Biochemist: What surface does this antibody Fv cover? Its target is a GYD domain-containing protein from a Rhodospirillaceae bacterium.

The target sequence is MIKMLTLAKYSPEALKGMVDNPMSRSDAVSKVFDGAGVKIHSIDFCMGDWDVVLIAEAETMDQYTAVILTIVSSGAIEDWKTYPLISDKEFTEGMKTANKLATGSAYKKPN

The starting Fv is VH: EVQLVQSGAEVKKPGESLKISCKGSGYTFTDYDVGWVRQMPGKGLEWMGVIVFLFSFTRYSPSFQGQVTISADKSISTAYLQWSSLKASDTAMYYCARLNAAIIDNKAVLSLDVWGKGTTVTVSS VL: QSVLTQPPSASGTPGQRVTISCSGSSSDLFILGIYWYQQLPGTAPKLFIYRNDQRASGVPDRFSGSKSGTSASLAISGLRSEDEADYYCAAVDIRKKRYVFGTGTKVTVL

Predicted starting complex, target first:
């Protein structure tokens, strides 16, 4: 499973549409995510440069990308950024591997 | 079964208003977006815009923004394309099409999978 | 300006292979793949190819699509008289968030 953070900003047209027809936005989009097998951990709305904070996971990056591009291509999203999330455990294992490479015979630091 | 039925041919004069329709049947109408495509006589296909039901908005191609209105009546499964003041240059065939946004083999697919037969609009003085 | 450019015409005799090119003005047009529509004379367009190379239901396997960089192709092998039509490539411009049709190619069977 790959966990991702997506930040999104609604297009002006989508914002107007949502004001004109108010409803739960997580209910509105959950059908798309569930249909694609992407598990939503959280979807929150915020005030600032971004409108939506999504944390979700999927089995493959291709699966997650397809969901995001489907939603973006509707024109509802003006801008977005997606960040793969690395757990503390995964990051720690990466640091242990980097330590082995820095101190092992396979890699020598330049003088 | 799944079809889009468009309203009949229209002959109009410059300056008149017009509203043409596109009725969907055989499927849940609001599960799919409806796009409009213009084809001027002897010319190619031009994307005009789309009504997006999931997010309750319309989006227009720049050359059609402010020139037409796309709308829908969900209670009767019908989308509309409307002019407040027709020009002779609006003479064309107008298609509605269902935009199918699907995920196939982990890829986004955005296809116009069902088309109406078109509505001919003739604007002449 | 988002443009998909096609040759205005292509022709062949029955049984020949005809190839139609589709070149895009930017890579943004290729992110969600290229689609191909057939328009028989006097009729609405019909989806033939989606996502570069996948045939829509009921489309004969003599129709095939491919993509390389910012160029895509539709090939018709074993050309038949019923293939005489206009063919349009299409794509979604992800940045401008709209559908874009190619300039169209008239295929004539000689």
């Amino acid at each position: 499973m790959i966990k991702m953070l997506t930040l999104a900003k609604y297009s002006p047209e989508a914002l107007k549409g949502m004001v004109d027809n108010p409803m739960s936005r997580s209910d509105a989009v959950s059908k798309v995510f569930d249909g694609a097998g992407v598990k939503i951990h959280s979807i929150d709305f915020c005030m600032g440069d971004w409108d939506v904070v999504l944390i979700a996971e999927a089995e493959t990056m291709d699966q997650y990308t397809a969901v995001i591009l489907t939603i973006v291509s509707s024109g509802a999203i003006e801008d977005w950024k997606t960040y793969p999330l690395i757990s503390d455990k995964e990051f720690t294992e990466g640091m242990k591997t980097a330590n082995k490479l820095a101190t092992g015979s396979a890699y020598k630091k330049p003088n | 079964e799944v079809q889009l039925v468009q309203s009949g041919a229209e002959v109009k004069k410059p300056g008149e208003s017009l509203k043409i329709s596109c009725k969907g049947s055989g499927y849940t109408f609001t599960d799919y977006d409806v796009g409009w495509v213009r084809q001027m006589p002897g010319k190619g296909l031009e994307w005009m815009g789309v009504i997006v039901f999931l997010f309750s908005f319309t989006r227009y191609s720049p050359s059609f923004q402010g020139q037409v209105t796309i709308s829908a009546d969900k209670s009767i499964s019908t989308a509309y394309l409307q002019w407040s003041s027709l020009k002779a240059s609006d003479t064309a065939m107008y298609y509605c099409a269902r935009l199918n946004a699907a995920i196939i083999d982990n890829k986004a697919v955005l296809s116009l999978d069902v088309w109406g037969k078109g509505t001919t609009v003739t604007v002449s003085s | 300006q988002s443009v998909l450019t096609q040759p205005p015409s292509a022709s062949g005799t029955p049984g020949q292979r005809v190839t139609i090119s589709c070149s895009g003005s930017s890579s943004d047009l290729f992110i969600l793949g290229i689609y191909w529509y057939q328009q028989l004379p006097g009729t609405a367009p019909k989806l033939f190819i989606y996502r570069n190379d996948q045939r829509a239901s009921g489309v004969p396997d003599r129709f095939s699509g491919s993509k390389s960089g910012t160029s895509a192709s539709l090939a018709i092998s074993g050309l038949r008289s019923e293939d005489e039509a206009d063919y349009y490539c299409a794509a979604v411009d992800i940045r401008k968030k709209r559908y874009v049709f190619g300039t169209g190619t008239k295929v004539t069977v000689l």

Structural biologist: A mostly helical face. Numbering each chain sequentially, the target's stretch from D62 to A76 lies against heavy-chain CDR-H3 and the light chain, while CDR-H2 reaches from the end of that stretch to the target's E13, N21 and A28. All structures and binding changes here come from computer prediction, not experiment. Each variant is compared with the incumbent, the best design so far.

Biochemist: What does heavy-chain D31→E + R59→S do?

Structural biologist: Predicted binding is reduced. Heavy-chain D31 forms a salt bridge with the target's K31, while R59 pairs with the target's E13 and hydrogen-bonds to its G75 backbone. Serine lacks arginine's charge and reach, but the variant cannot be placed reliably, and neither replacement can be blamed alone.

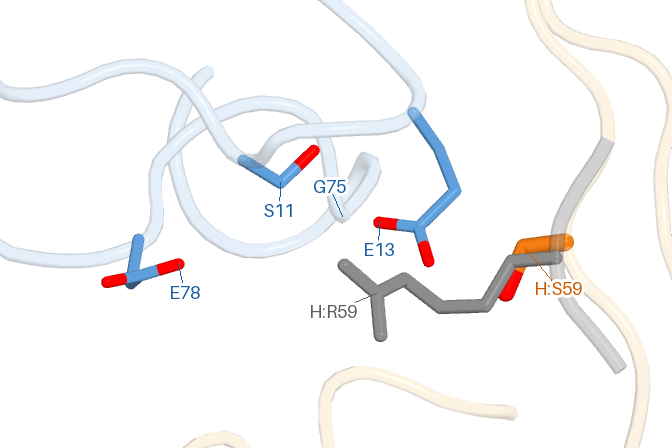
Heavy-chain R59→S is shown with the target's S11, E13, G75 and E78, with the old side chain gray, the new one orange and target residues blue. Each close-up shows one of several predicted models, with close polar atoms joined by dashes; the text goes by what most predictions agree on, which may be fewer bonds.

Biochemist: And heavy-chain L99→K, in CDR-H3?

Structural biologist: Predicted affinity is much higher, so K99 enters the incumbent. Leucine has no consistent target contact, whereas lysine just reaches the target's S73. Heavy-chain F55 gains contact with the target's M18, although heavy-chain R59 loses its backbone hydrogen bond and A108 its packing. A long polar side chain may suit this spot, but the contacts hardly explain so large a gain.

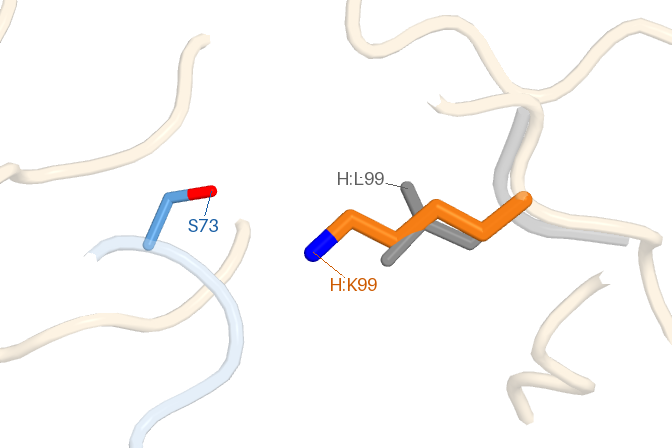
Heavy-chain L99→K is shown with the target's S73.

Biochemist: What about heavy-chain F55→W, in CDR-H2?

Structural biologist: It is predicted to be neutral. Phenylalanine sits among the target's Y10, M18, R25, I71 and A76. Tryptophan keeps Y10 and A76 and trades the others for V29, while heavy-chain L54 loses its backbone hydrogen bond to the target's R25. This largely hydrophobic pocket seems to accept either ring, and the incumbent stands.

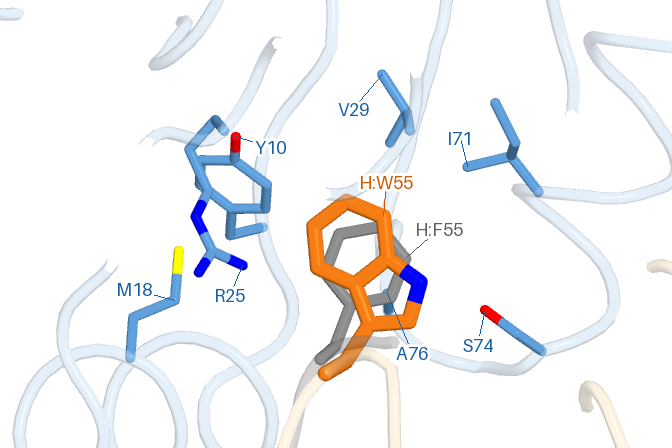
Heavy-chain F55→W is shown with target residues including Y10, M18, V29 and A76.

Biochemist: How does heavy-chain F55→L + A101→H fare?

Structural biologist: Predicted binding is sharply reduced, and no dependable binding arrangement emerges. Leucine may underfill the phenylalanine's pocket, or histidine may crowd the spot where alanine grazes the target's T70. This pair cannot distinguish those explanations.

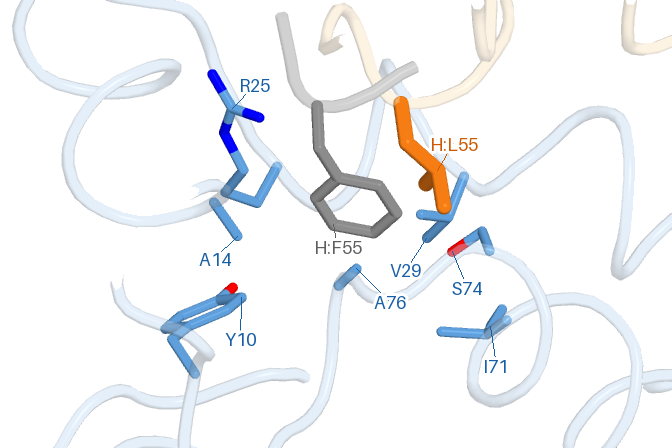
Heavy-chain F55→L is shown with target residues including Y10, I71 and A76.

Biochemist: And light-chain Q54→K?

Structural biologist: Predicted binding is unchanged. Neither side chain at this CDR-L2 position holds a contact with the target, so the added charge has no evident partner there.

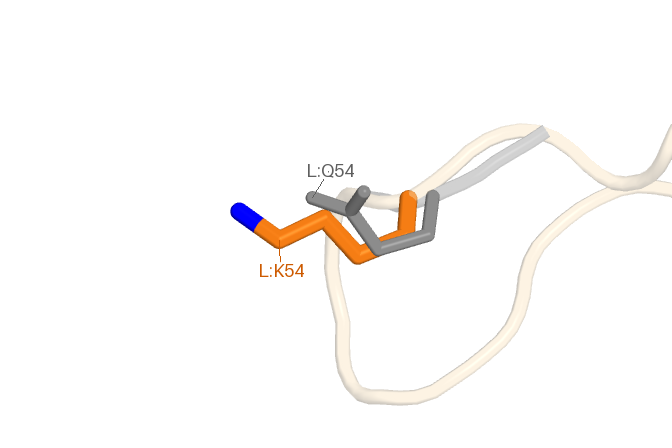
Light-chain Q54→K is shown, with no target residue near enough to draw.

Biochemist: What happens with light-chain I94→L, in CDR-L3?

Structural biologist: Predicted affinity stays about level. Isoleucine brushes the target's L69, V72 and S73, while leucine settles against L69 alone. Light-chain K97 also loses a hydrogen bond to the target's E78 backbone. Either hydrophobic isomer appears adequate, and I94 stays.

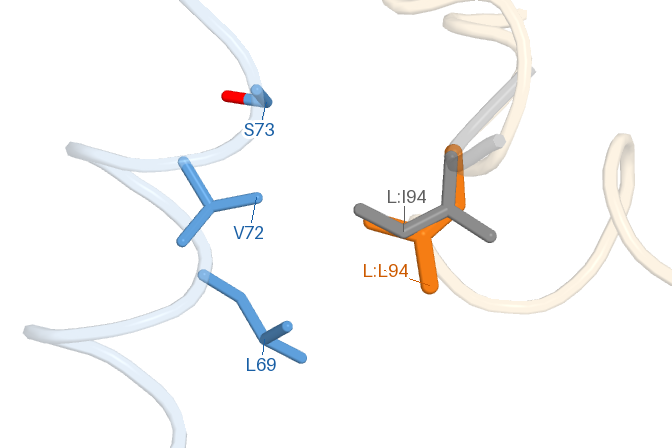
Light-chain I94→L is shown with the target's L69, V72 and S73.

Biochemist: And heavy-chain L110→V?

Structural biologist: This is expected to help, and V110 joins K99 in the incumbent. Both side chains only skim the target's S73, but other heavy-chain contacts shift. K99 now hydrogen-bonds to the target's S73 backbone, R59 regains its bond to G75, and A108 rests on L69. Some contacts go, including heavy-chain F55 with the target's M18 and light-chain K97 with its I77 backbone. The shorter side chain may let CDR-H3 seat better.

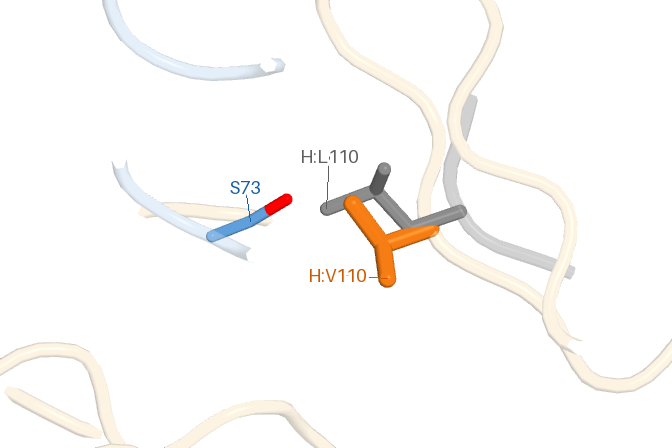
Heavy-chain L110→V is shown with the target's S73.

Biochemist: What does heavy-chain F55→R do?

Structural biologist: It is predicted to be strongly deleterious. Of phenylalanine's partners on the target, Y10, I71 and A76, arginine keeps only A76, and it brings a positive charge close to the target's R25. Repulsion probably compounds the lost hydrophobic packing. Heavy-chain N106 also loses contact with the target's Q63.

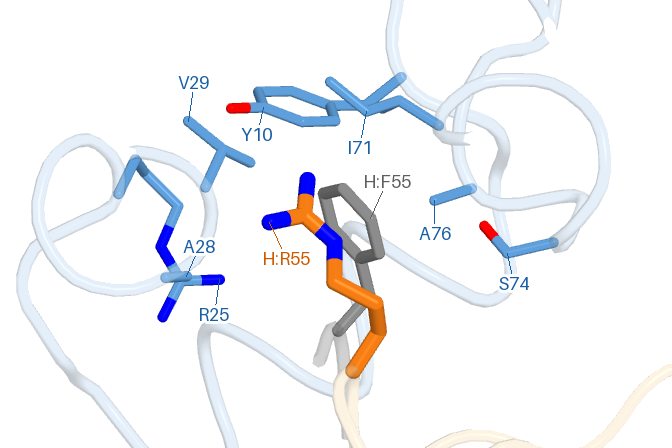
Heavy-chain F55→R is shown with target residues including Y10, R25, I71 and A76.

Biochemist: How about heavy-chain F57→I + A101→S?

Structural biologist: Together they leave predicted binding essentially unchanged. Phenylalanine lies across the target's E13, A14, G75 and A76, and isoleucine retains all but G75. Serine, like alanine, grazes the target's T70. Heavy-chain R59 and K99 lose their backbone hydrogen bonds, but R59 gains packing on the target's E13 and G75, which may compensate. Neither replacement is kept.

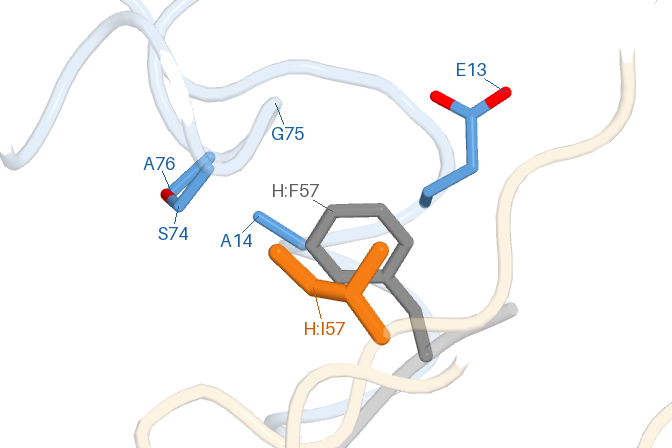
Heavy-chain F57→I is shown with target residues including E13, A14, G75 and A76.

Biochemist: And heavy-chain F57→W?

Structural biologist: Predicted affinity is far lower. Tryptophan touches the same target residues as phenylalanine, while heavy-chain F55 shifts from the target's Y10 to V29 and heavy-chain N106 leaves its Q63. The larger ring may fit this patch awkwardly, though the contacts do not account for the size of the loss.

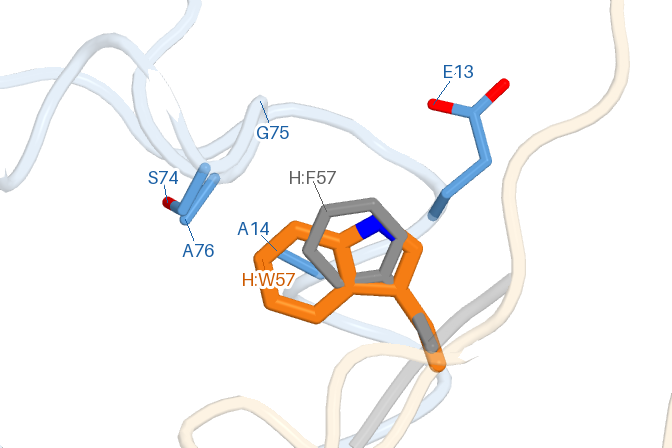
Heavy-chain F57→W is shown with target residues including E13, A14, G75 and A76.

Biochemist: What about heavy-chain F57→I + A101→D?

Structural biologist: That combination is expected to hurt. The contacts match those of the neutral isoleucine and serine variant, which differs only at heavy-chain position 101, so the comparison points to aspartate. It merely grazes the target's T70 and gains no salt bridge. Its charge may be shielded from water with nothing in return.

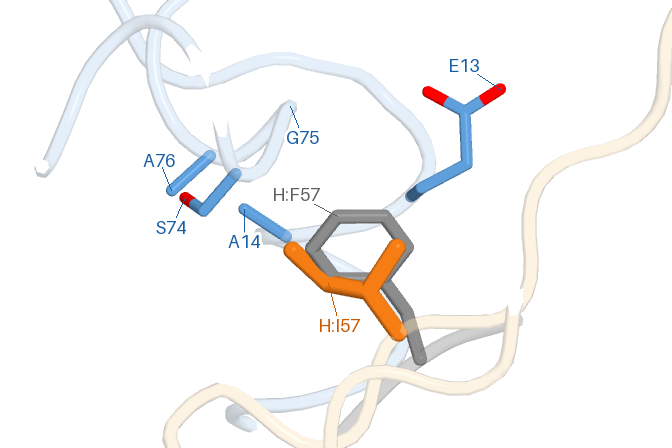
Heavy-chain F57→I is shown with the target's E13, A14, S74, G75 and A76.

Biochemist: And heavy-chain I103→T, in CDR-H3?

Structural biologist: The replacement is predicted to be neutral and is not retained. Isoleucine rests on the target's A66 and V67. Threonine keeps A66, swaps V67 for A36 and hydrogen-bonds to T70, while light-chain L32 gains contact with the target's S73. The polar bond plausibly offsets the smaller hydrophobic surface.

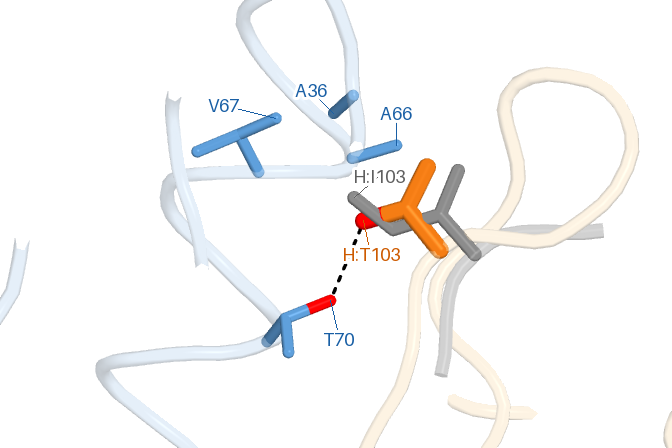
Heavy-chain I103→T is shown with the target's A36, A66, V67 and T70.

Biochemist: How does heavy-chain F55→V fare?

Structural biologist: Predicted binding is greatly reduced. Valine loses the target's Y10 and I71 and makes only glancing contact with R25 and A76. Light-chain I94 and K97 gain contacts, evidently without making up the difference. Hydrophobic character alone seems insufficient when the side chain is too short to fill the pocket.

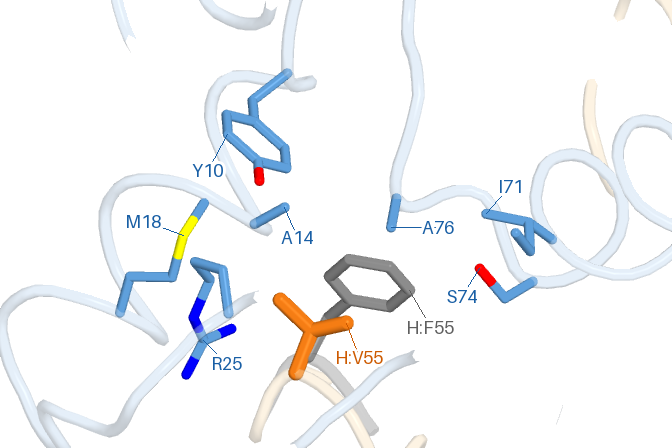
Heavy-chain F55→V is shown with target residues including Y10, R25, I71 and A76.

Biochemist: And heavy-chain T58→S?

Structural biologist: Predicted affinity is about the same, so T58 stays. Both residues make only marginal contact with the target's E13. Other contacts reshuffle, with heavy-chain A108 moving from the target's L69 to A66, for example, but threonine's methyl group appears dispensable.

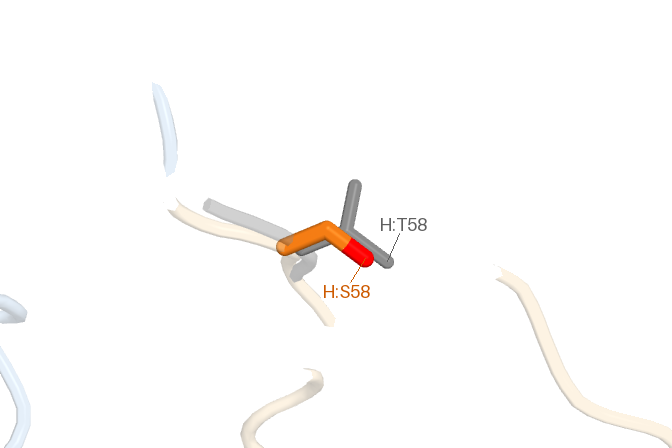
Heavy-chain T58→S is shown, with no target residue close enough to appear.

Biochemist: What comes of heavy-chain F57→D + V110→P?

Structural biologist: The pair is predicted to be highly deleterious, and the Fv has no convincing placement. Aspartate would replace the ring's packing with a negative charge near the target's E13, while proline could distort CDR-H3 beside the target's S73. Either or both may be responsible.

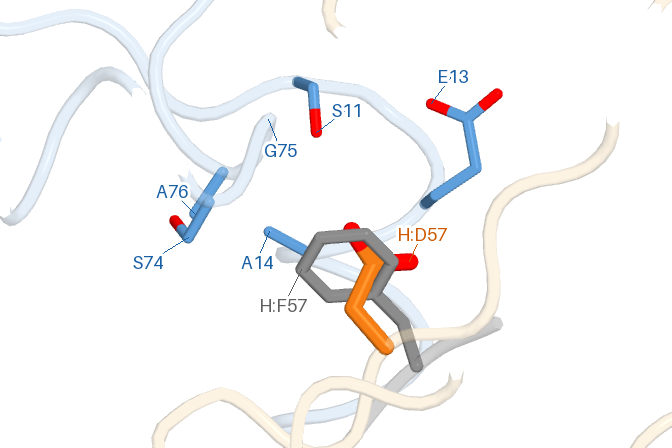
Heavy-chain F57→D is shown with the variant laid onto the earlier design's pose, beside target residues including E13, A14, G75 and A76.

Biochemist: And heavy-chain F55→W + A102→R?

Structural biologist: Predicted binding is improved, and both replacements enter the incumbent. Tryptophan keeps the target's Y10 and A76, exchanges I71 for R25 and V29, and hydrogen-bonds to S74, which phenylalanine's side chain cannot do. Arginine, like the alanine before it, only brushes the target's T70. Tryptophan alone is neutral in the earlier design with heavy-chain L110, and no variant isolates arginine, so the credit belongs to the pair.

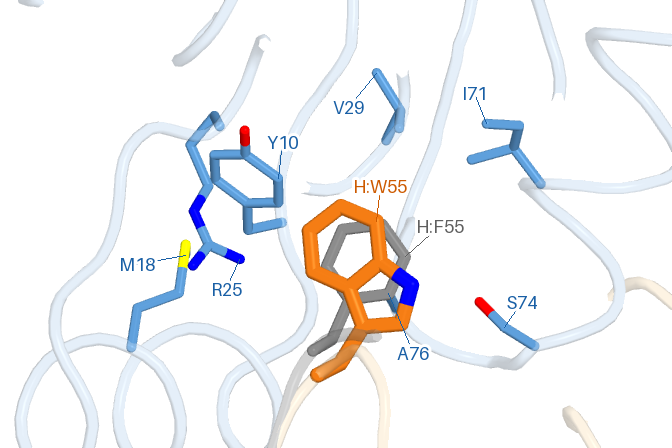
Heavy-chain F55→W is shown with target residues including Y10, R25, V29, S74 and A76.

Biochemist: Which design is best overall?

Structural biologist: The one carrying heavy-chain F55→W + L99→K + A102→R + L110→V, with the light chain unaltered. Its predicted affinity is much higher than the starting design's, though confidence in its modelled interface is only moderate.

Its sequence is VH: EVQLVQSGAEVKKPGESLKISCKGSGYTFTDYDVGWVRQMPGKGLEWMGVIVFLWSFTRYSPSFQGQVTISADKSISTAYLQWSSLKASDTAMYYCARKNARIIDNKAVVSLDVWGKGTTVTVSS VL: QSVLTQPPSASGTPGQRVTISCSGSSSDLFILGIYWYQQLPGTAPKLFIYRNDQRASGVPDRFSGSKSGTSASLAISGLRSEDEADYYCAAVDIRKKRYVFGTGTKVTVL

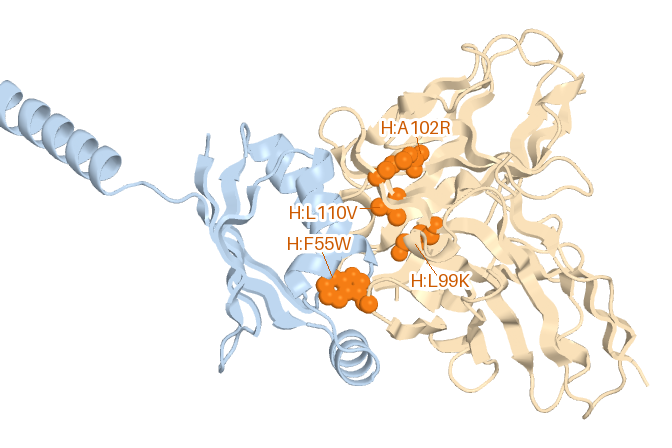
The whole final complex is shown, with the target pale blue, the binder pale orange and side chains that differ from the start as orange spheres.

Biochemist: So what does this target want from a binder?

Structural biologist: The predictions favor a large aromatic at heavy-chain 55, filling the pocket by the target's Y10 and A76, and phenylalanine at heavy-chain 57, where isoleucine also passes alongside S101. Near the target's S73 they favor heavy-chain K99, whose long side chain can reach the backbone, and the compact V110. Heavy-chain R102 is supported only together with W55.

Heavy-chain D31 and R59 provide salt bridges to the target's K31 and E13, and replacing both is expected to hurt. Heavy-chain 103 takes isoleucine or threonine, and light-chain 94 takes isoleucine or leucine against the target's hydrophobic L69 and V72 patch.

On the heavy chain, the predictions argue against a small or positively charged side chain at 55, tryptophan at 57 and aspartate at 101. L55 with H101, and D57 with P110, are disfavored as pairs, with the individual contributions unresolved.